# Mutations in a nanobody designed against CMRF35-like molecule 7

The target was CMRF35-like molecule 7 from Aplocheiloidei: MKIRLIITIFLLGGLWETEALTGDVGQKVTIKCVHSYADTNVKYFCSGACSDRDVLITSRKPDSSGKYSIKDEGNTFYVTISDLKLEDSGTYWCGIERVGADTFVKVILTVKQSE

Starting nanobody, numbered sequentially along the chain: QVQLVESGGGLVQAGGSLRLSCAVSGRDFSGLNTGWFRQAPGKEREFVAGIRSVLETSYVADSAKGRFTISRDNAKNSVYLQMDSLKPEDTALYYCAASEGRFGISVFSEEGMDYWGQGTQVTVSS

Here is the predicted structure of the unmutated complex.
């Protein structure tokens, strides 16, 4: 038991809170991202593996896209994804830029066709 | 293949200035976080300054705050370290480094850097 716990702690290199959301094709969804000690930090939203190329929107340019937007309220920020398509289903991350390792909230989005 | 080539090192008197340059090739520069580390004789390599590519945030180590400025020029695929008010303790081999960013690892740690230059020597005489 103790050996499994030690391995789990080491393998969990960063703990992620996970949000699961659903949305309908053609609609929009708003993701609430809550973080401690992030009042003035740069916020961002990314997809997939969340490399720099996967960043979709940042709080530095919160109105730069018709598809994605950020409203930064400090320890809480909101990401809106507009005009949802089935291919928008996937894994996303609410990211907080930090001096050390960035911190994240995992978001699993499922987009479905409505009747 | 990513390559990092530093230039601009040299000998300078205390109180003087130098500008280090790092030309980055072999990969899309806009996707790389870049920074500078330094290693003095007999010491471990330490972070000096870095800049996040997409997030655009600059970081400067406490020992260099107010004296060093990092910037990047995307058109020239280059990152720069402007060093002002130099002190003898700034004498070191200065390395350019770059990171693609990975979960759970500080971008501007030695472990977080994916690519390293060969270094350029800065020597500050008293």
């Amino acid at each position: 038991m103790k050996i499994r716990l030690i391995i789990t702690i080491f393998l969990l290199g960063g703990l992620w809170e996970t949000e699961a959301l659903t949305g309908d094709v053609g609609q929009k969804v708003t993701i609430k991202c809550v973080h401690s000690y992030a009042d003035t930090n740069v916020k961002y939203f990314c997809s997939g593996a969340c490399s720099d190329r996967d960043v979709l929107i940042t709080s530095r340019k919160p109105d730069s896209s018709g598809k994605y937007s950020i409203k930064d309220e400090g320890n809480t920020f909101y990401v809106t994804i507009s005009d949802l398509k089935l291919e928008d289903s996937g894994t996303y991350w609410c990211g907080i830029e930090r001096v050390g390792a960035d911190t994240f909230v995992k978001v699993i989005l499922t987009v479905k066709q409505s009747e | 293949q990513v390559q990092l080539v530093e230039s601009g090192g040299g000998l300078v008197q205390a109180g003087g200035s130098l500008r280090l340059s790092c030309a980055v090739s072999g990969r899309d520069f806009s996707g790389l976080n870049t920074g500078w580390f330094r290693q003095a004789p007999g010491k471990e390599r330490e972070f000096v300054a870095g800049i996040r590519s997409v997030l655009e945030t600059s970081y400067v180590a406490d020992s260099a705050k107010g004296r060093f400025t990092i910037s990047r020029d995307n058109a020239k695929n280059s990152v720069y370290l402007q060093m002002d008010s130099l002190k003898p303790e700034d004498t070191a081999l200065y390395y350019c480094a770059a990171s693609e960013g990975r979960f759970g690892i500080s971008v501007f740690s030695e472990e977080g850097m994916d690519y390293w230059g060969q270094g350029t020597q800065v020597t500050v005489s008293s």

None of these binders was made or assayed; all structures and binding outcomes are computed predictions.

## Val54Phe

When Val54Phe was introduced, the predicted verdict for binding was impairment. In the starting design, which remained the parent, Val54 of CDR2 lay against target Asp52 and Val55. The larger ring may have fitted poorly in this setting, but the variant could not be placed reliably enough to tell.

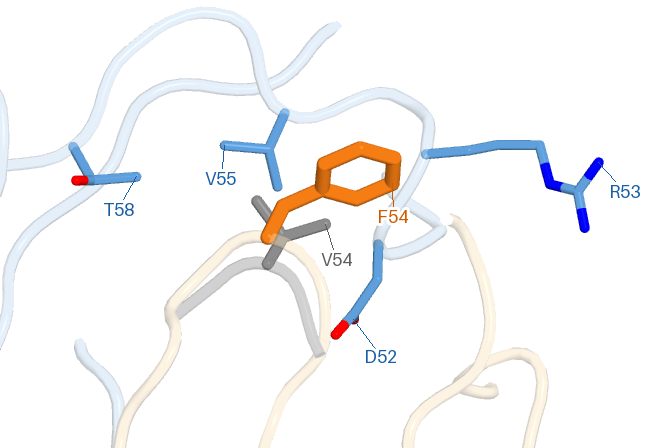
Val54Phe, with the old side chain in gray, the new one in orange, and target Asp52, Arg53, Val55 and Thr58 in blue. In every panel, a dashed line is a polar contact in that particular model; the text goes by what most predictions agree on, which may be fewer bonds.

## Glu56Tyr

The modelled outcome of Glu56Tyr for engagement of the target was a large loss. Glu56 in CDR2 had formed a salt bridge with target Lys61, which a neutral tyrosine cannot reproduce. No dependable complex emerged to show whether the ring offered anything in exchange, and the parent was kept.

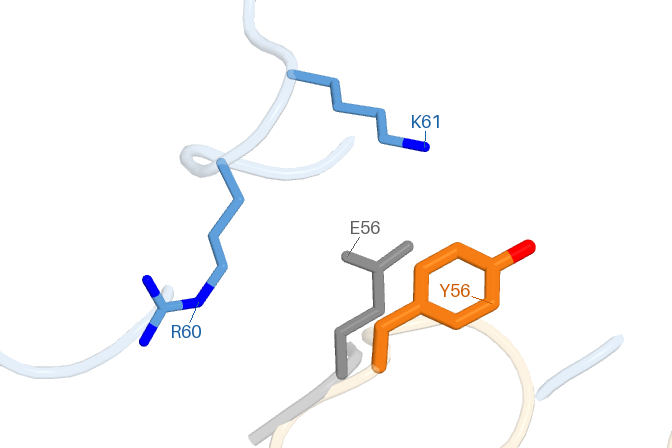
Glu56Tyr beside target Arg60 and Lys61.

## Leu55Tyr/Tyr59Arg/Glu100Arg

As far as predicted binding went, Leu55Tyr/Tyr59Arg/Glu100Arg was strongly detrimental and was discarded. In the parent's CDR2, Leu55 nestled among target Val42, Tyr44, Thr58 and Glu97, while Tyr59 lay along target Glu97, Arg98 and Val99, hydrogen-bonding to Glu97 and the Arg98 backbone. Glu100 of CDR3 only grazed the target. Disruption of the CDR2 contacts was a plausible cause, although the variant's position was uncertain and no mutation was isolated.

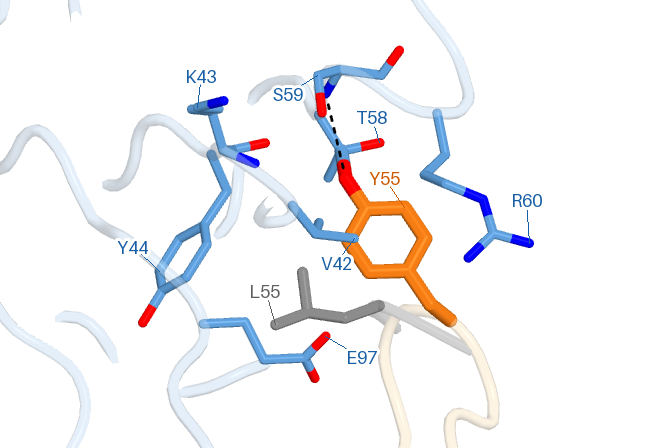
Leu55Tyr among target Val42, Lys43, Tyr44, Thr58, Ser59, Arg60 and Glu97.

## Val54Phe/Phe108His

The interface of Val54Phe/Phe108His was predicted to be far worse than that of the parent, which was retained. Binder Val54 had touched target Asp52 and Val55, whereas Phe108 in CDR3 had no consistent partner. The loss exceeded that of Val54Phe alone, suggesting an added cost of His108 in this background, but no reliable structure explained it.

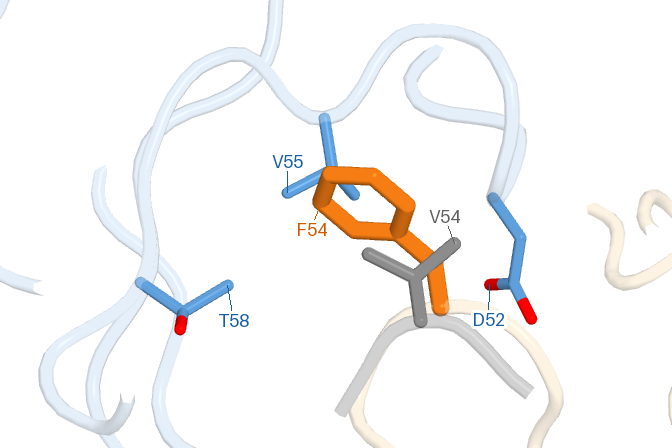
Val54Phe in the double variant, near target Asp52, Val55 and Thr58.

## Asp28Gln/Phe103Asp

With Asp28Gln/Phe103Asp in place, the computed verdict was severe impairment, and the parent stood. Asp28 in CDR1 had merely brushed target Arg53, but Phe103 in CDR3 had covered target Trp16, Ala49, Cys50, Trp93 and Phe104. A short carboxylate probably suited that nonpolar patch poorly, though the mutations were not separated and no clear binding mode was found.

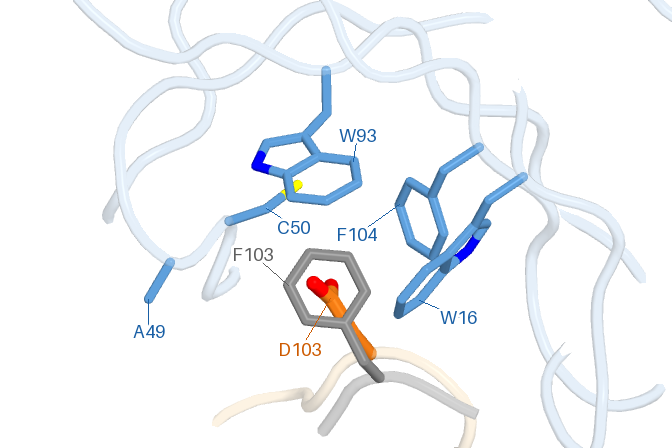
Phe103Asp against target Trp16, Ala49, Cys50, Trp93 and Phe104.

## Thr57Ile

The expected outcome of Thr57Ile for target engagement was essentially no change. Thr57 in CDR2 had hydrogen-bonded to target Arg60 and Glu97; isoleucine, lacking a hydroxyl, simply rested against target Val42 and Glu97. Binder Glu56 gained a backbone hydrogen bond to target Arg60, while binder Arg52 and Ser53 lost their links to target Glu97 and Asp52, respectively. Gains and losses apparently balanced, and the mutation was not adopted.

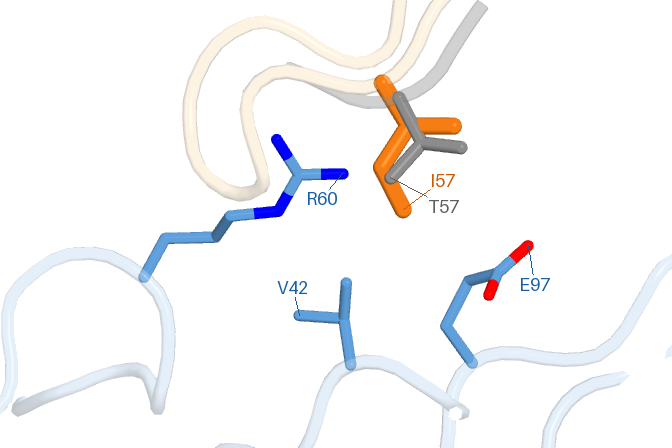
Thr57Ile with target Val42, Arg60 and Glu97.

## Leu55Asn/Tyr59His

For modelled binding, Leu55Asn/Tyr59His was highly detrimental, so the parent was unchanged. Asparagine put a polar amide where leucine had met target Val42 and Tyr44, and histidine lacked the hydroxyl and reach of the tyrosine that had bonded to target Glu97. Either could have contributed; the variant had no well-defined placement.

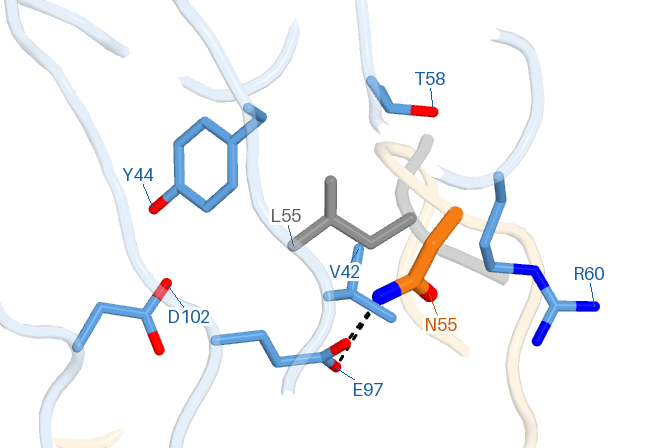
Leu55Asn among target Val42, Tyr44, Thr58, Arg60, Glu97 and Asp102.

## Arg52His

The computed interface of Arg52His was much poorer than the parent's, and arginine was retained. Arg52 in CDR2 had formed salt bridges with target Glu97 and Asp102. Histidine is shorter and mostly uncharged, so it probably could not serve this acidic patch, although its own contacts could not be established.

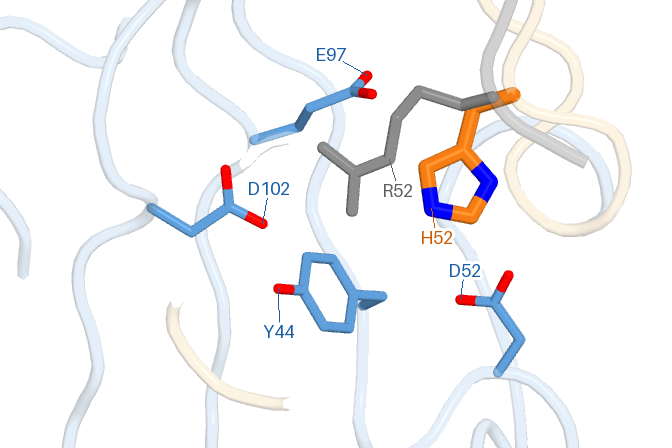
Arg52His near target Tyr44, Asp52, Glu97 and Asp102.

## Val54Phe/Glu56Tyr/Phe103Arg

When Val54Phe/Glu56Tyr/Phe103Arg was introduced, the predicted verdict was improvement, and this variant became the parent. Binder Phe54 kept the contacts with target Asp52 and Val55 and also reached Arg53. Binder Tyr56 exchanged a salt bridge for packing against target Thr58, Arg60 and Lys61, with a backbone hydrogen bond to Arg60. Binder Arg103 gave up target Trp16 but still lay on Cys50, Trp93 and Phe104 and hydrogen-bonded to the Ala49 backbone, as a long chain with a polar tip can.

Elsewhere, binder Arg52 gained a salt bridge to target Asp52 as binder Ser53 lost its hydrogen bond there. Binder Leu55 traded target Thr58 and Arg60 for Val55, and binder Thr57 reached target Val42. Val54Phe and Glu56Tyr had each been harmful alone, so their effects appeared to depend on context; Phe103Arg was not isolated and could not be given the credit.

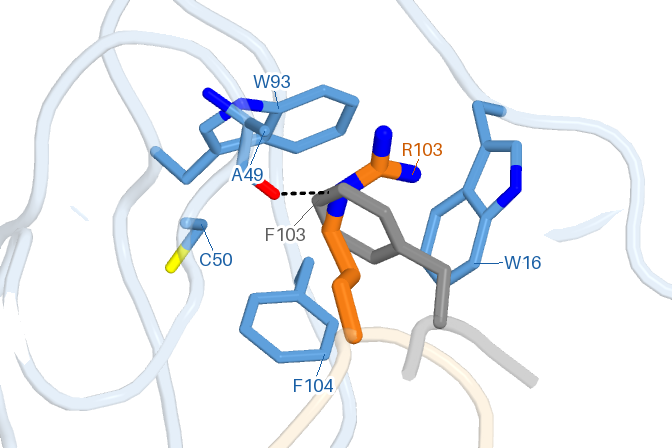
Phe103Arg against target Trp16, Ala49, Cys50, Trp93 and Phe104.

## Phe54Ile/Tyr56Gly/Arg103Phe

The modelled outcome of Phe54Ile/Tyr56Gly/Arg103Phe was a large loss of engagement, and the variant was dropped. Glycine removed the ring that had contacted target Thr58, Arg60 and Lys61 and may have loosened CDR2, while isoleucine replaced the ring beside target Arg53. Binder Phe103 had been accommodated in the starting design, which hinted at the CDR2 changes as the cause, but no trustworthy complex confirmed this.

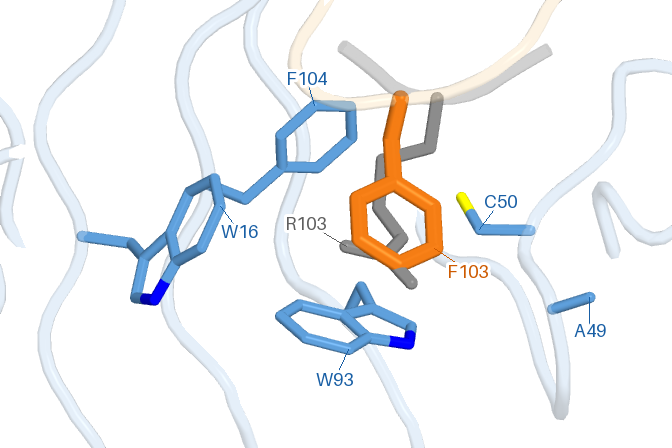
Arg103Phe with target Trp16, Ala49, Cys50, Trp93 and Phe104.

## Gly31Lys/Phe108His

As far as predicted binding went, Gly31Lys/Phe108His was beneficial, and both mutations were carried forward. Gly31 in CDR1 had skimmed target Arg53, and lysine made no stable contact. Binder His108, unlike phenylalanine, settled against target Val99. Backbone hydrogen bonds appeared from binder Leu55 and Gly104 to target Thr58 and Asp102, respectively, while binder Phe54 left target Val55 and binder Glu100 lost a backbone bond to target Asp52. His108 had earlier accompanied a loss, so any benefit from it probably depended on its surroundings.

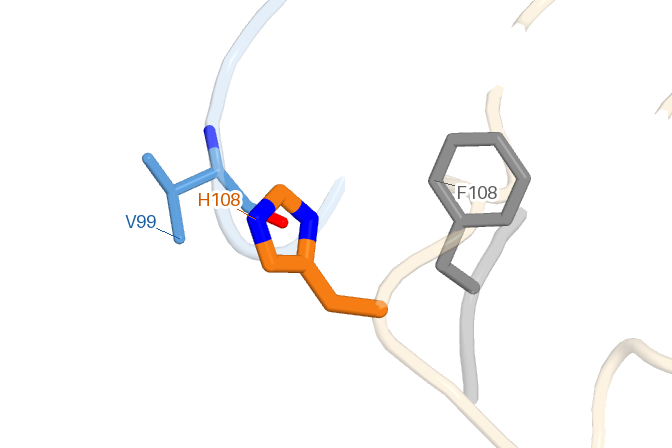
Phe108His beside target Val99.

## Arg103Gly/Gly104Phe/His108Leu

The interface of Arg103Gly/Gly104Phe/His108Leu was expected to be far worse than that of the parent, which stayed. These CDR3 mutations removed the side chain on target Cys50, Trp93 and Phe104, added bulk where the binder backbone bonded to target Asp102, and replaced the partner of target Val99. With the complex unresolved, their individual costs were unknown.

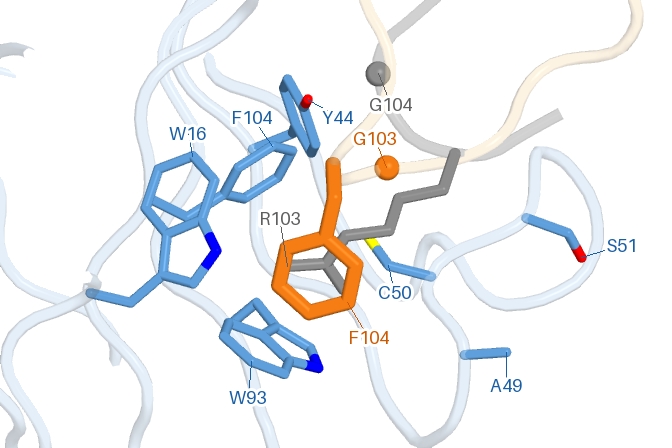
Arg103Gly and Gly104Phe near target Trp16, Tyr44, Ala49, Cys50, Ser51, Trp93 and Phe104.

## Tyr56Lys

With Tyr56Lys in place, the computed verdict was severe impairment, and tyrosine was kept. In the parent, its ring leaned on target Thr58 and Lys61. Lysine removed that flat surface and may have been repelled by target Arg60 and Lys61, though the variant's geometry remained uncertain.

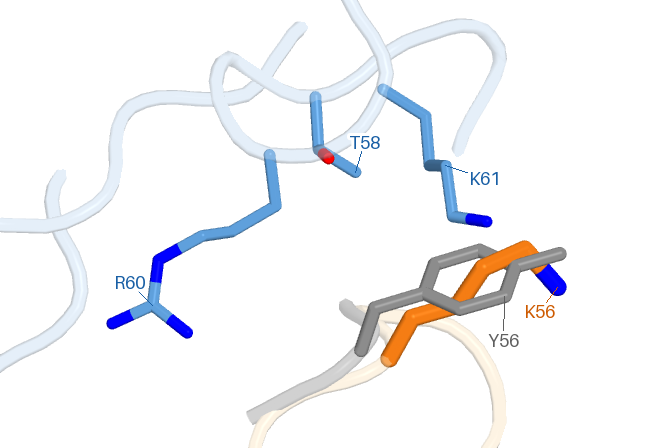
Tyr56Lys beside target Thr58, Arg60 and Lys61.

## Arg102Leu

The predicted outcome of Arg102Leu for engagement was a large loss, leaving the parent in place. Arg102 in CDR3 had made only glancing contact with target Ser51 and Asp52, and the variant could not be positioned with confidence. The contacts did not explain so large an effect; the arginine may have supported the loop's shape or supplied useful charge.

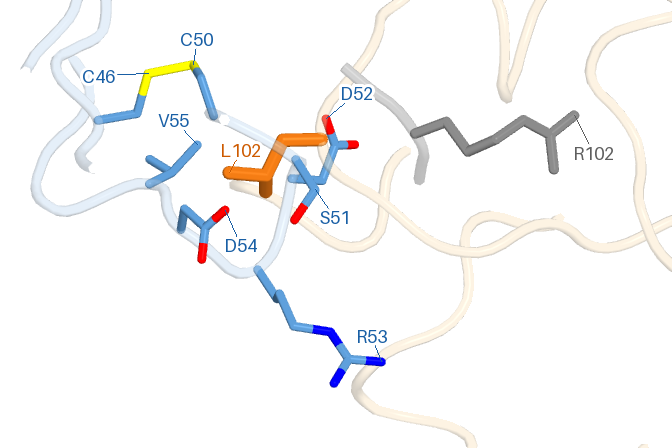
Arg102Leu laid onto the parent's pose, with target Cys50, Ser51, Asp52, Arg53 and Asp54 among the residues drawn.

## Leu55Ile

For modelled binding, Leu55Ile was strongly detrimental and was rejected. Isoleucine preserved packing with target Tyr44, Val55 and Glu97, but touched Thr58 without the former backbone hydrogen bond. Although binder Tyr56 gained contact with target Arg60, binder Arg52 lost its salt bridge to target Glu97, and binder Arg103 its bond to the target Ala49 backbone. Branching next to the backbone may have shifted CDR2 enough to disturb these polar contacts.

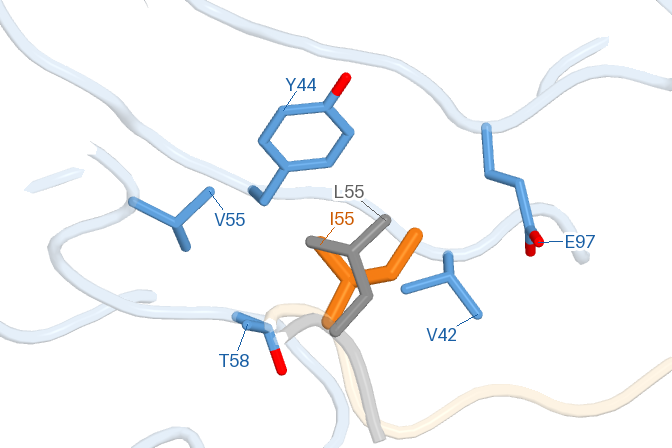
Leu55Ile among target Val42, Tyr44, Val55, Thr58 and Glu97.

## Ser53Val

The interface of Ser53Val was predicted to be better than the parent's, and the mutation was adopted. Neither serine in the parent nor valine in the variant touched the target consistently, so direct contacts did not explain the gain. Valine may have steadied CDR2 between binder Arg52 and Phe54.

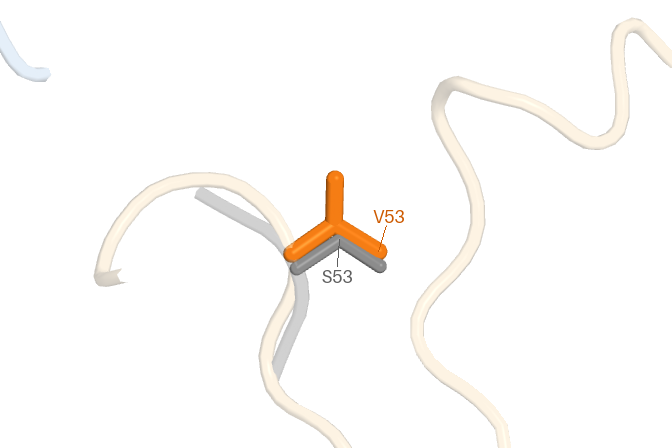
Ser53Val, with no target residue close enough to be drawn.

## The resulting design

The best design carried Gly31Lys/Ser53Val/Val54Phe/Glu56Tyr/Phe103Arg/Phe108His: QVQLVESGGGLVQAGGSLRLSCAVSGRDFSKLNTGWFRQAPGKEREFVAGIRVFLYTSYVADSAKGRFTISRDNAKNSVYLQMDSLKPEDTALYYCAASEGRRGISVHSEEGMDYWGQGTQVTVSS

Its predicted binding was far better than that of the starting design, and its interface was modelled with confidence. In this complex, target Arg53 was flanked by binder Lys31 and Phe54 and formed a salt bridge with binder Glu100. Binder Gly101, Gly104 and Ser106 hydrogen-bonded to the target backbone at Asp52, Asp102 and Val99, respectively.

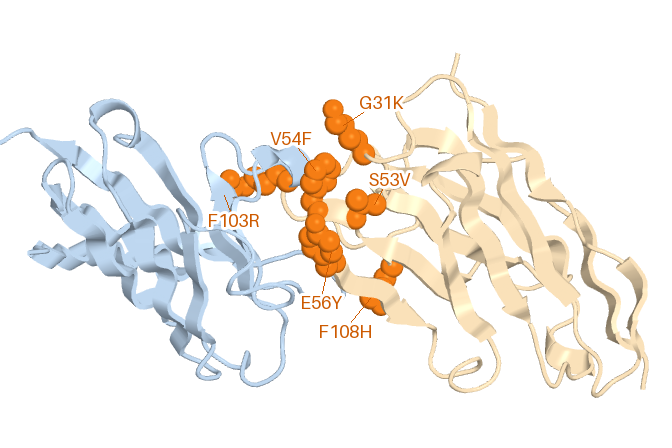
The whole final complex, with the target in pale blue, the binder in pale orange and side chains that differ from the start as orange spheres.

## What the predictions favored

The predictions favored an interface carried by CDR2 and CDR3. In CDR2, this meant a long, positive Arg52 facing target Asp52, Glu97 and Asp102; leucine at 55 against target Tyr44 and Val55; and Tyr59 bonded to target Glu97. Position 57 accepted threonine or isoleucine, and valine was preferred to serine at 53. Aromatic residues at 54 and 56 were favored together with Arg103, whose long side chain lay on target Trp93 and Phe104, but neither was favored alone. Lys31 and His108 were likewise favored as a pair.

The predictions argued against histidine at binder position 52, isoleucine at 55, lysine at 56 and leucine at 102. Less directly, from combined mutations, they disfavored aspartate or glycine at 103, bulk at 104, glycine at 56 and replacement of Tyr59.